Mutating a nanobody against Arabidopsis LSM8

The target is the Sm-like protein LSM8 from Arabidopsis thaliana.

Target sequence: MAATTGLETLVDQIISVITNDGRNIVGVLKGFDQATNIILDESHERVFSTKEGVQQHVLGLYIIRGDNIGVIGELDEELDASLDFSKLRAHPLKPVVH

Starting nanobody, numbered sequentially along the chain: QVQLVESGGGLVQPGGSLRLSCAASGFSISGYEMTWVRQAPGKGPEWIADIYGESKTDRDDSTKGRFTISRDNAKNTLYLQMTSLKPEDTALYYCTARKVKSSPSDPEADYRGPGTQVTVSS

All structures and outcomes here come from computational prediction, and none has been measured.

1. The K101W variant of the binder is predicted to lose much of its affinity relative to the starting design, the first incumbent. K101, in CDR3, pairs its backbone with those of target L61 and I63, hydrogen-bonds to the backbone of target L59 and lies against target Y62. With tryptophan there is no reliable model of the complex, perhaps because the bulky ring cannot fit this close pairing. The starting design stays.

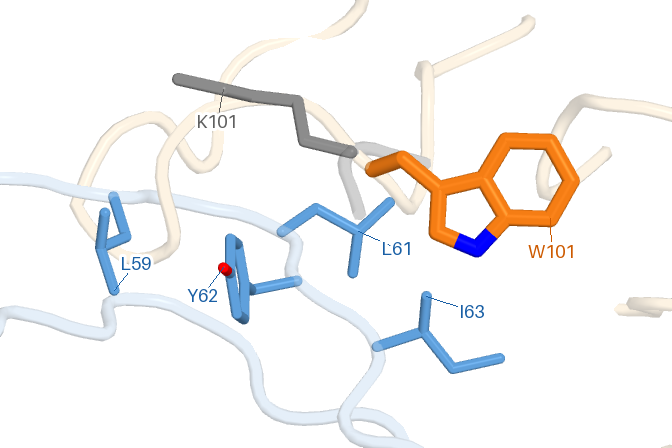
K101W overlaid on the incumbent's pose, with the old side chain gray, the new one orange and target L59, L61, Y62 and I63 blue. In every panel, a dashed line is a polar contact in that particular model; the text counts only contacts that most of the models share.

2. Benchmarked against the incumbent, the E108Q variant ranks about equally for predicted binding. This CDR3 position only grazes target L59 with either side chain, so its charge seems to matter little. Elsewhere, binder P104 gains contact with target R23, while binder R59 loses its salt bridge to target D12 and binder K101 its hydrogen bond to target L59. The mutation is not kept.

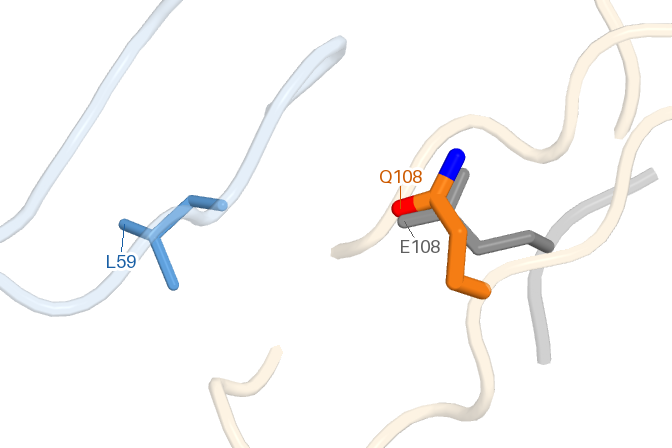
E108Q beside target L59.

3. For the E33W variant, we expect binding to be far stronger than the incumbent's. In CDR1, E33 forms a salt bridge with target K30 and touches target L61. Tryptophan rests against both and also reaches target I39. Covering these aliphatic side chains apparently outweighs the loss of the salt bridges from binder E33 and D50 to target K30. E33W is carried forward in the new incumbent.

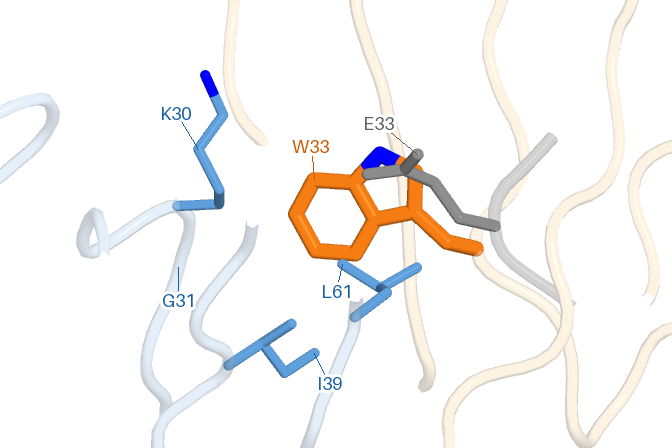
E33W with target K30, G31, I39 and L61.

4. The variant combining S28T, Y52F and S55A is modelled to bind about as tightly as the incumbent. Position 28, in CDR1, has no consistent contact either way. In CDR2, phenylalanine preserves the packing of Y52 against target I39 and I63, suggesting that the hydroxyl is dispensable. Binder S55 skims target G31 and F32, and alanine skims only F32. None of these mutations is kept.

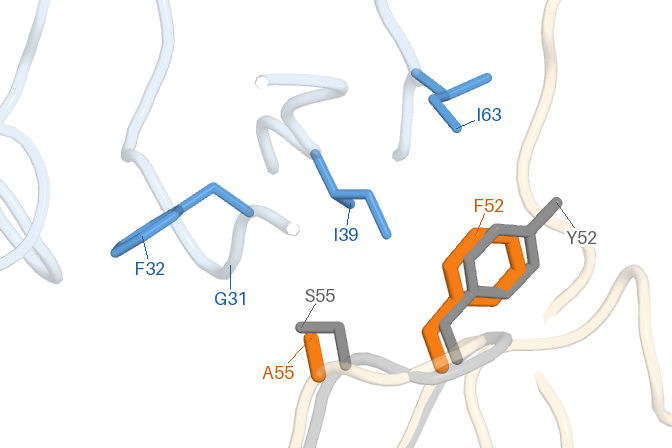
Y52F and S55A with target G31, F32, I39 and I63.

5. The predicted binding outcome for W33Y, compared with the incumbent, is a large loss. Tyrosine meets target K30, I39 and L61 just as tryptophan does, so the contacts do not explain the result. Its hydroxyl may suit this largely nonpolar patch poorly. W33 stays.

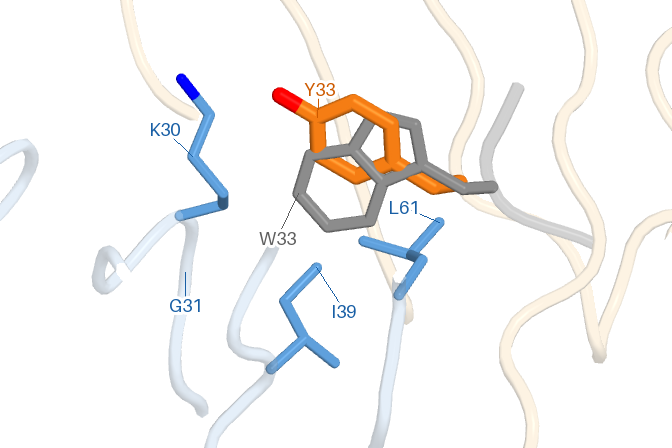
W33Y with target K30, G31, I39 and L61.

6. For binding to the target, K101L is predicted to be highly detrimental. Leucine retains the backbone pairing with target L61 and I63, but the hydrogen bond to target L59 and the contact with target Y62 disappear, and the binder shifts. Lysine's long, flexible chain and charged tip probably supply something that backbone pairing alone cannot. K101 stays.

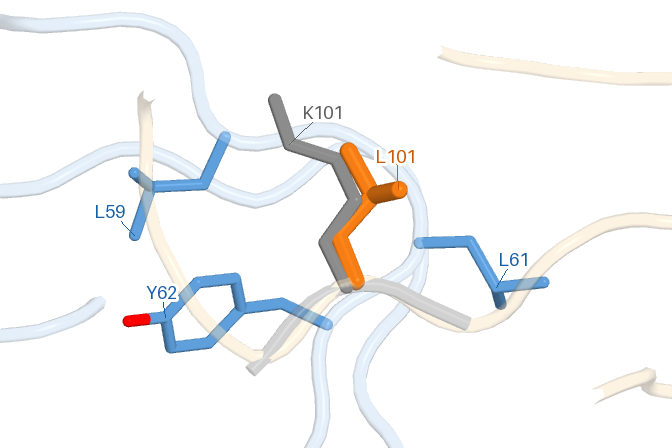
K101L with target L59, L61 and Y62.

7. The R98I variant is predicted to lose a great deal of affinity. R98, in CDR3, forms a salt bridge with target D41 and leans on target L61. Isoleucine is short and uncharged, so it cannot replace that bridge, which may be why the variant finds no dependable placement. The incumbent stands.

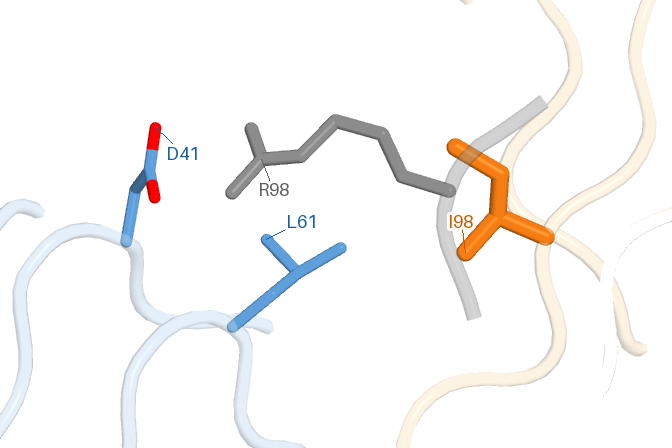
R98I with target D41 and L61.

8. Against the incumbent, the variant with Y52F, S102K and P104A ranks far lower for predicted binding. The binder sits differently, and its F52 touches target I39 but no longer I63. In CDR3, S102K exchanges a backbone hydrogen bond to target Y62 for contact with target V11. P104A leaves target L59 and Y62 for contact with target T5 and a backbone hydrogen bond to target E8. Since Y52F is tolerated in trial 4, suspicion falls on the CDR3 mutations, though neither is isolated. All are dropped.

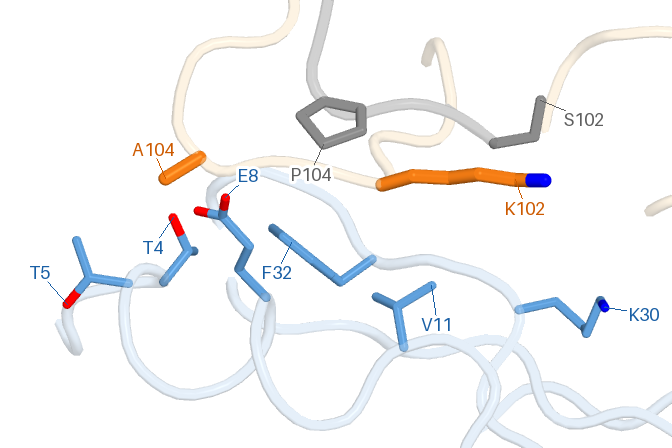
P104A and S102K, with the incumbent overlaid on the new pose, near target T4, T5, E8, V11, K30 and F32.

9. With S55D, K99R and K101N together, we expect binding to be far weaker than the incumbent's. Binder S55 lies at the fringe of the interface and binder K99 only brushes target L61, whereas binder K101 is closely engaged. The variant has no trustworthy pose. Losing K101 is a plausible cause, given trials 1 and 6, but the other mutations may contribute. The incumbent is unchanged.

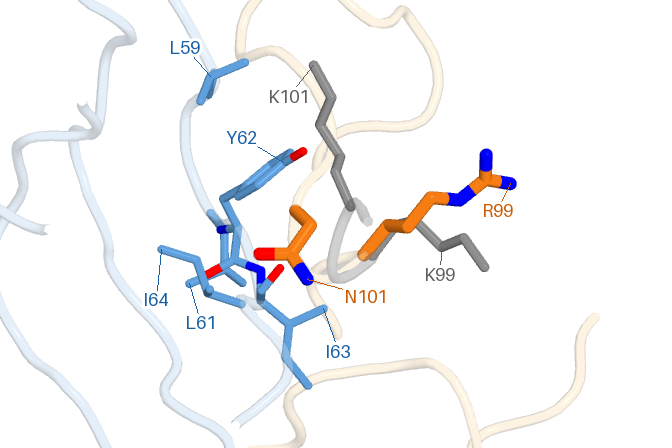
K101N and K99R overlaid on the incumbent's pose, with target L59, L61, Y62, I63 and I64.

10. The variant carrying S55D, R59D and R98G is modelled to bind far less tightly than the incumbent. R59, in CDR2, bridges to target D12 and hydrogen-bonds to the backbone of target K30, despite that lysine's nearby positive charge. The mutations remove the arginine partners of target D12 and D41 and add acidic groups, which could repel the target's aspartates. No reliable complex emerges, the effects cannot be separated, and the set is discarded.

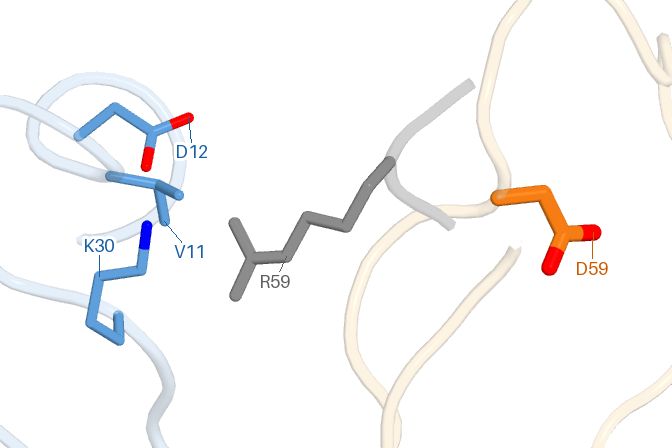
R59D overlaid on the incumbent's pose, with target V11, D12 and K30.

11. The computed binding outcome for R59W, relative to the incumbent, is a large loss. Tryptophan lies against target K30 but gives up both the hydrogen bond to its backbone and the salt bridge to target D12. Here polar interactions appear to be worth more than added packing. R59 stays.

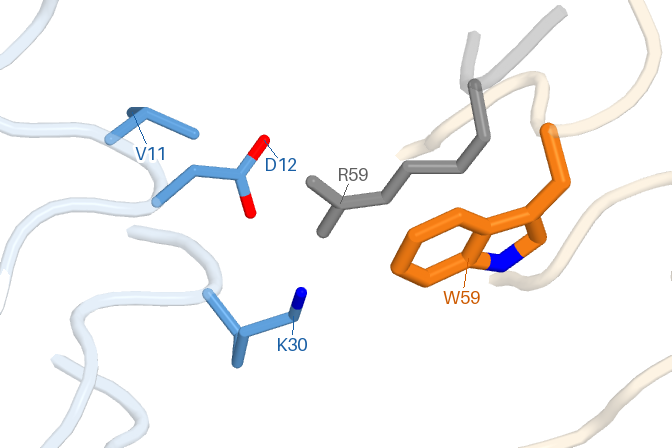
R59W with target V11, D12 and K30.

12. For binding to the target, the combination of W33L, S55I and K56I is predicted to be beneficial. Binder L33 holds on to target K30 and L61 but no longer reaches I39. Where serine made only glancing contact, binder I55 settles against target G31, F32, D33, N37 and I39. Binder position 56 has no lasting contact before or after. Binder T57 also gains a hydrogen bond to the backbone of target K30, while binder R59 packs against that lysine and binder R98 comes near its like charge. The broader coverage by I55 is a likely source of the gain, but no variant isolates it. All three mutations enter the new incumbent.

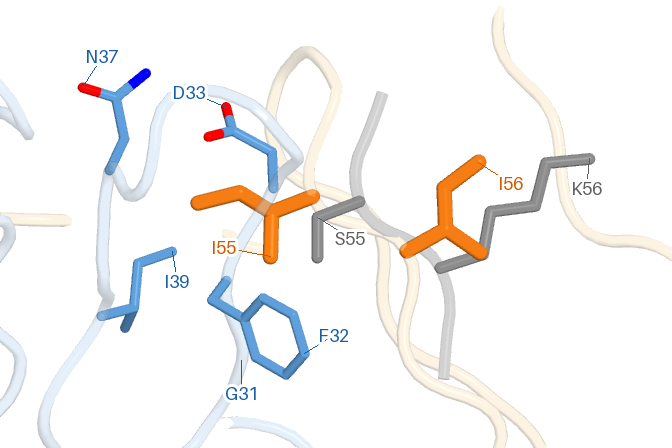
S55I and K56I with target G31, F32, D33, N37 and I39.

13. The variant with K101G, S102M and S103T is predicted to suffer a steep fall in affinity. In the incumbent, K101 and S102 hydrogen-bond along the target segment from L59 to I63, and S103 lightly touches target Y62. The variant cannot be placed with confidence. Glycine removes the lysine side chain and may loosen the loop, although its share of the loss is unknown. The incumbent stands.

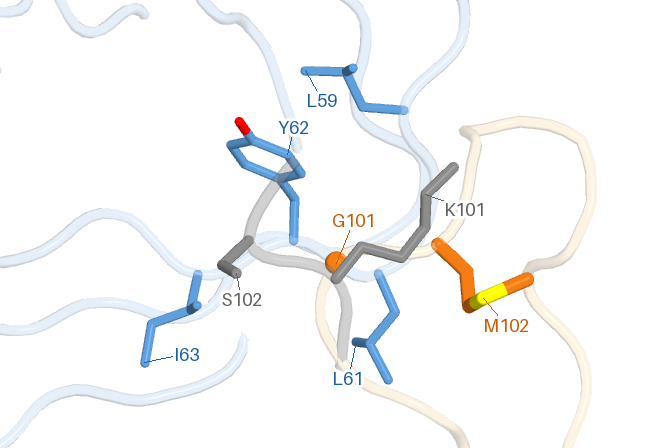
K101G and S102M overlaid on the incumbent's pose, with target L59, L61, Y62 and I63.

14. Benchmarked against the incumbent, the variant with Y52V, I55Y and K101Y ranks far lower for predicted binding. Valine removes the ring that covers target I39 and I63, while tyrosines replace the well-packed binder I55 and the hydrogen-bonding K101. Any of these could disturb the fit, and there is no credible pose to tell them apart. None is kept.

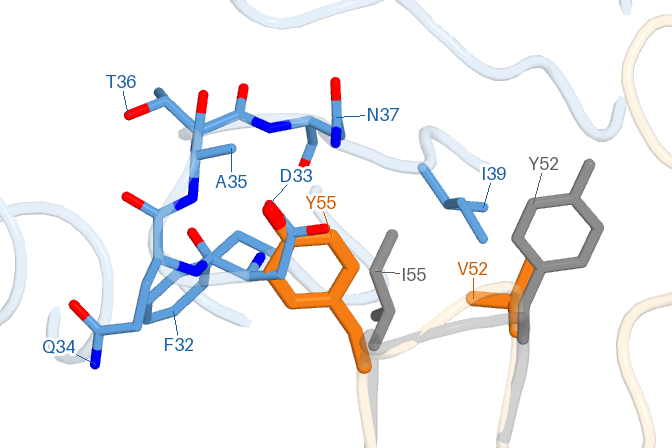
I55Y and Y52V overlaid on the incumbent's pose, with target F32 through N37 and I39.

15. For the combination of L33D, R59Y and S102N, we expect much weaker binding than the incumbent's. Binder D33 still touches target L61 and, along with binder D50, forms a salt bridge to target K30. Binder N102 preserves the backbone hydrogen bond to target Y62. However, binder Y59 makes no stable contact, binder T57 trades its hydrogen bond to target K30 for packing, and binder D58 lies near the like-charged target D12. The new salt bridges seem unable to compensate, and the set is dropped.

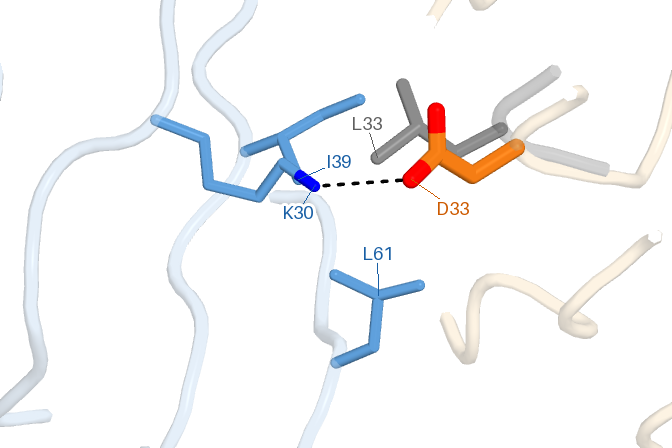
L33D with target K30, I39 and L61.

16. The Y52L variant is modelled to bind far less tightly than the incumbent. Leucine reaches target I39 but loses I63, while binder V100 picks up contact with target Y62. Taken with trial 4, this suggests that an aromatic ring at position 52 spans the two target isoleucines better than a branched chain does. Y52 stays.

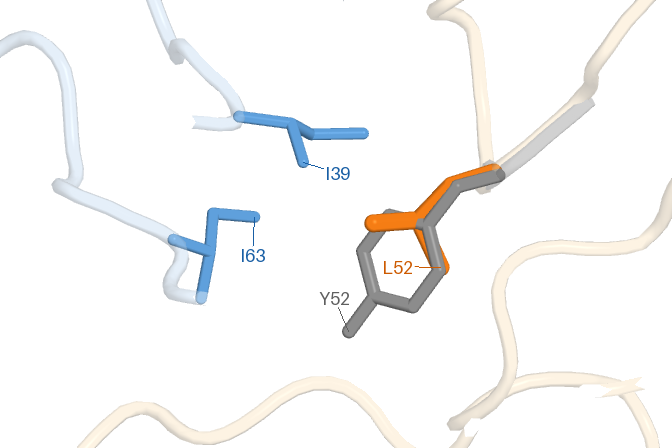
Y52L with target I39 and I63.

17. The predicted binding outcome for E54N, R98N and E108W together is a large loss against the incumbent. Before mutation, binder E54 in CDR2 rests on target D33, binder R98 engages target D41 and L61, and binder E108 just reaches target L59. The variant yields no convincing complex. The result agrees with the cost of replacing R98 in trial 7, without clearing the other mutations. The incumbent remains.

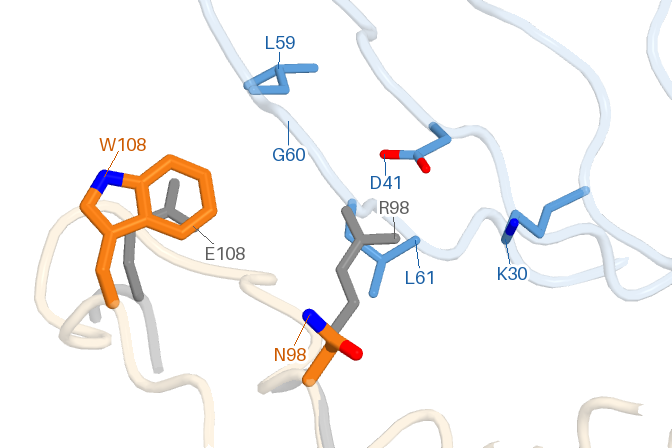
E108W and R98N overlaid on the incumbent's pose, with target K30, D41, L59, G60 and L61.

18. For binding to the target, V100F is predicted to be detrimental. V100, in CDR3, fits against target L61 and I63. With phenylalanine the binder adopts another orientation, in which the ring leaves L61 and meets target G31, F32, N37, I38, I39 and I63. The ring is probably too large for the original site, and touching more residues does not make up for the move. V100 stays.

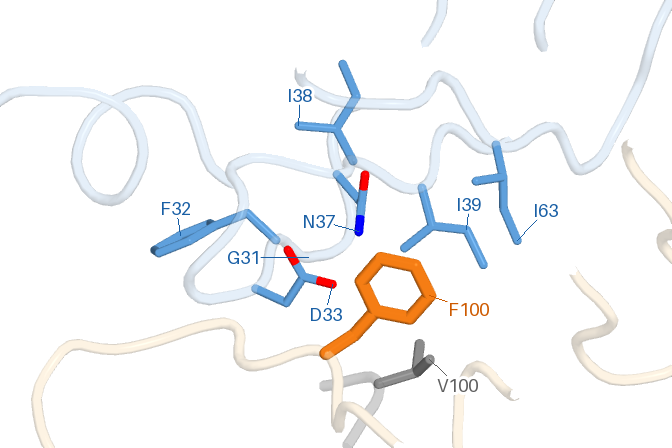
V100F, with the incumbent overlaid on the new pose, near target G31, F32, D33, N37, I38, I39 and I63.

The best design overall is the variant from trial 12. It differs from the start by E33L, S55I and K56I, has a confidently modelled interface, and ranks far above the start for predicted binding.

Final sequence: QVQLVESGGGLVQPGGSLRLSCAASGFSISGYLMTWVRQAPGKGPEWIADIYGEIITDRDDSTKGRFTISRDNAKNTLYLQMTSLKPEDTALYYCTARKVKSSPSDPEADYRGPGTQVTVSS

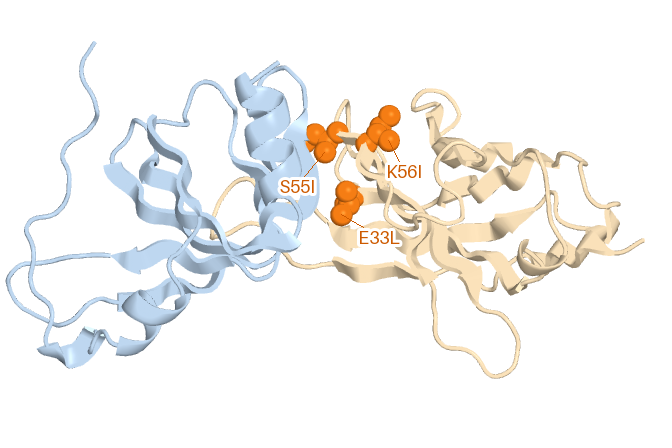
The whole final complex, with the target pale blue, the binder pale orange and the side chains that differ from the start as orange spheres.

Against LSM8, the predictions favor nonpolar packing around target I39, L61 and I63, flanked by specific polar bonds. On the binder, that means tryptophan or leucine at 33, an aromatic ring at 52, isoleucine at 55 and a compact valine at 100, with L33 and I55 supported only as a set with I56. They also favor arginines at binder 59 and 98 to pair with target D12 and D41, and lysine at 101, with S102 and P104, to hold CDR3 along target L59 to I63. The changes to avoid on the binder are replacing either arginine or K101, putting tyrosine or an acidic residue at 33, removing the ring at 52, and adding a bulky ring at 100.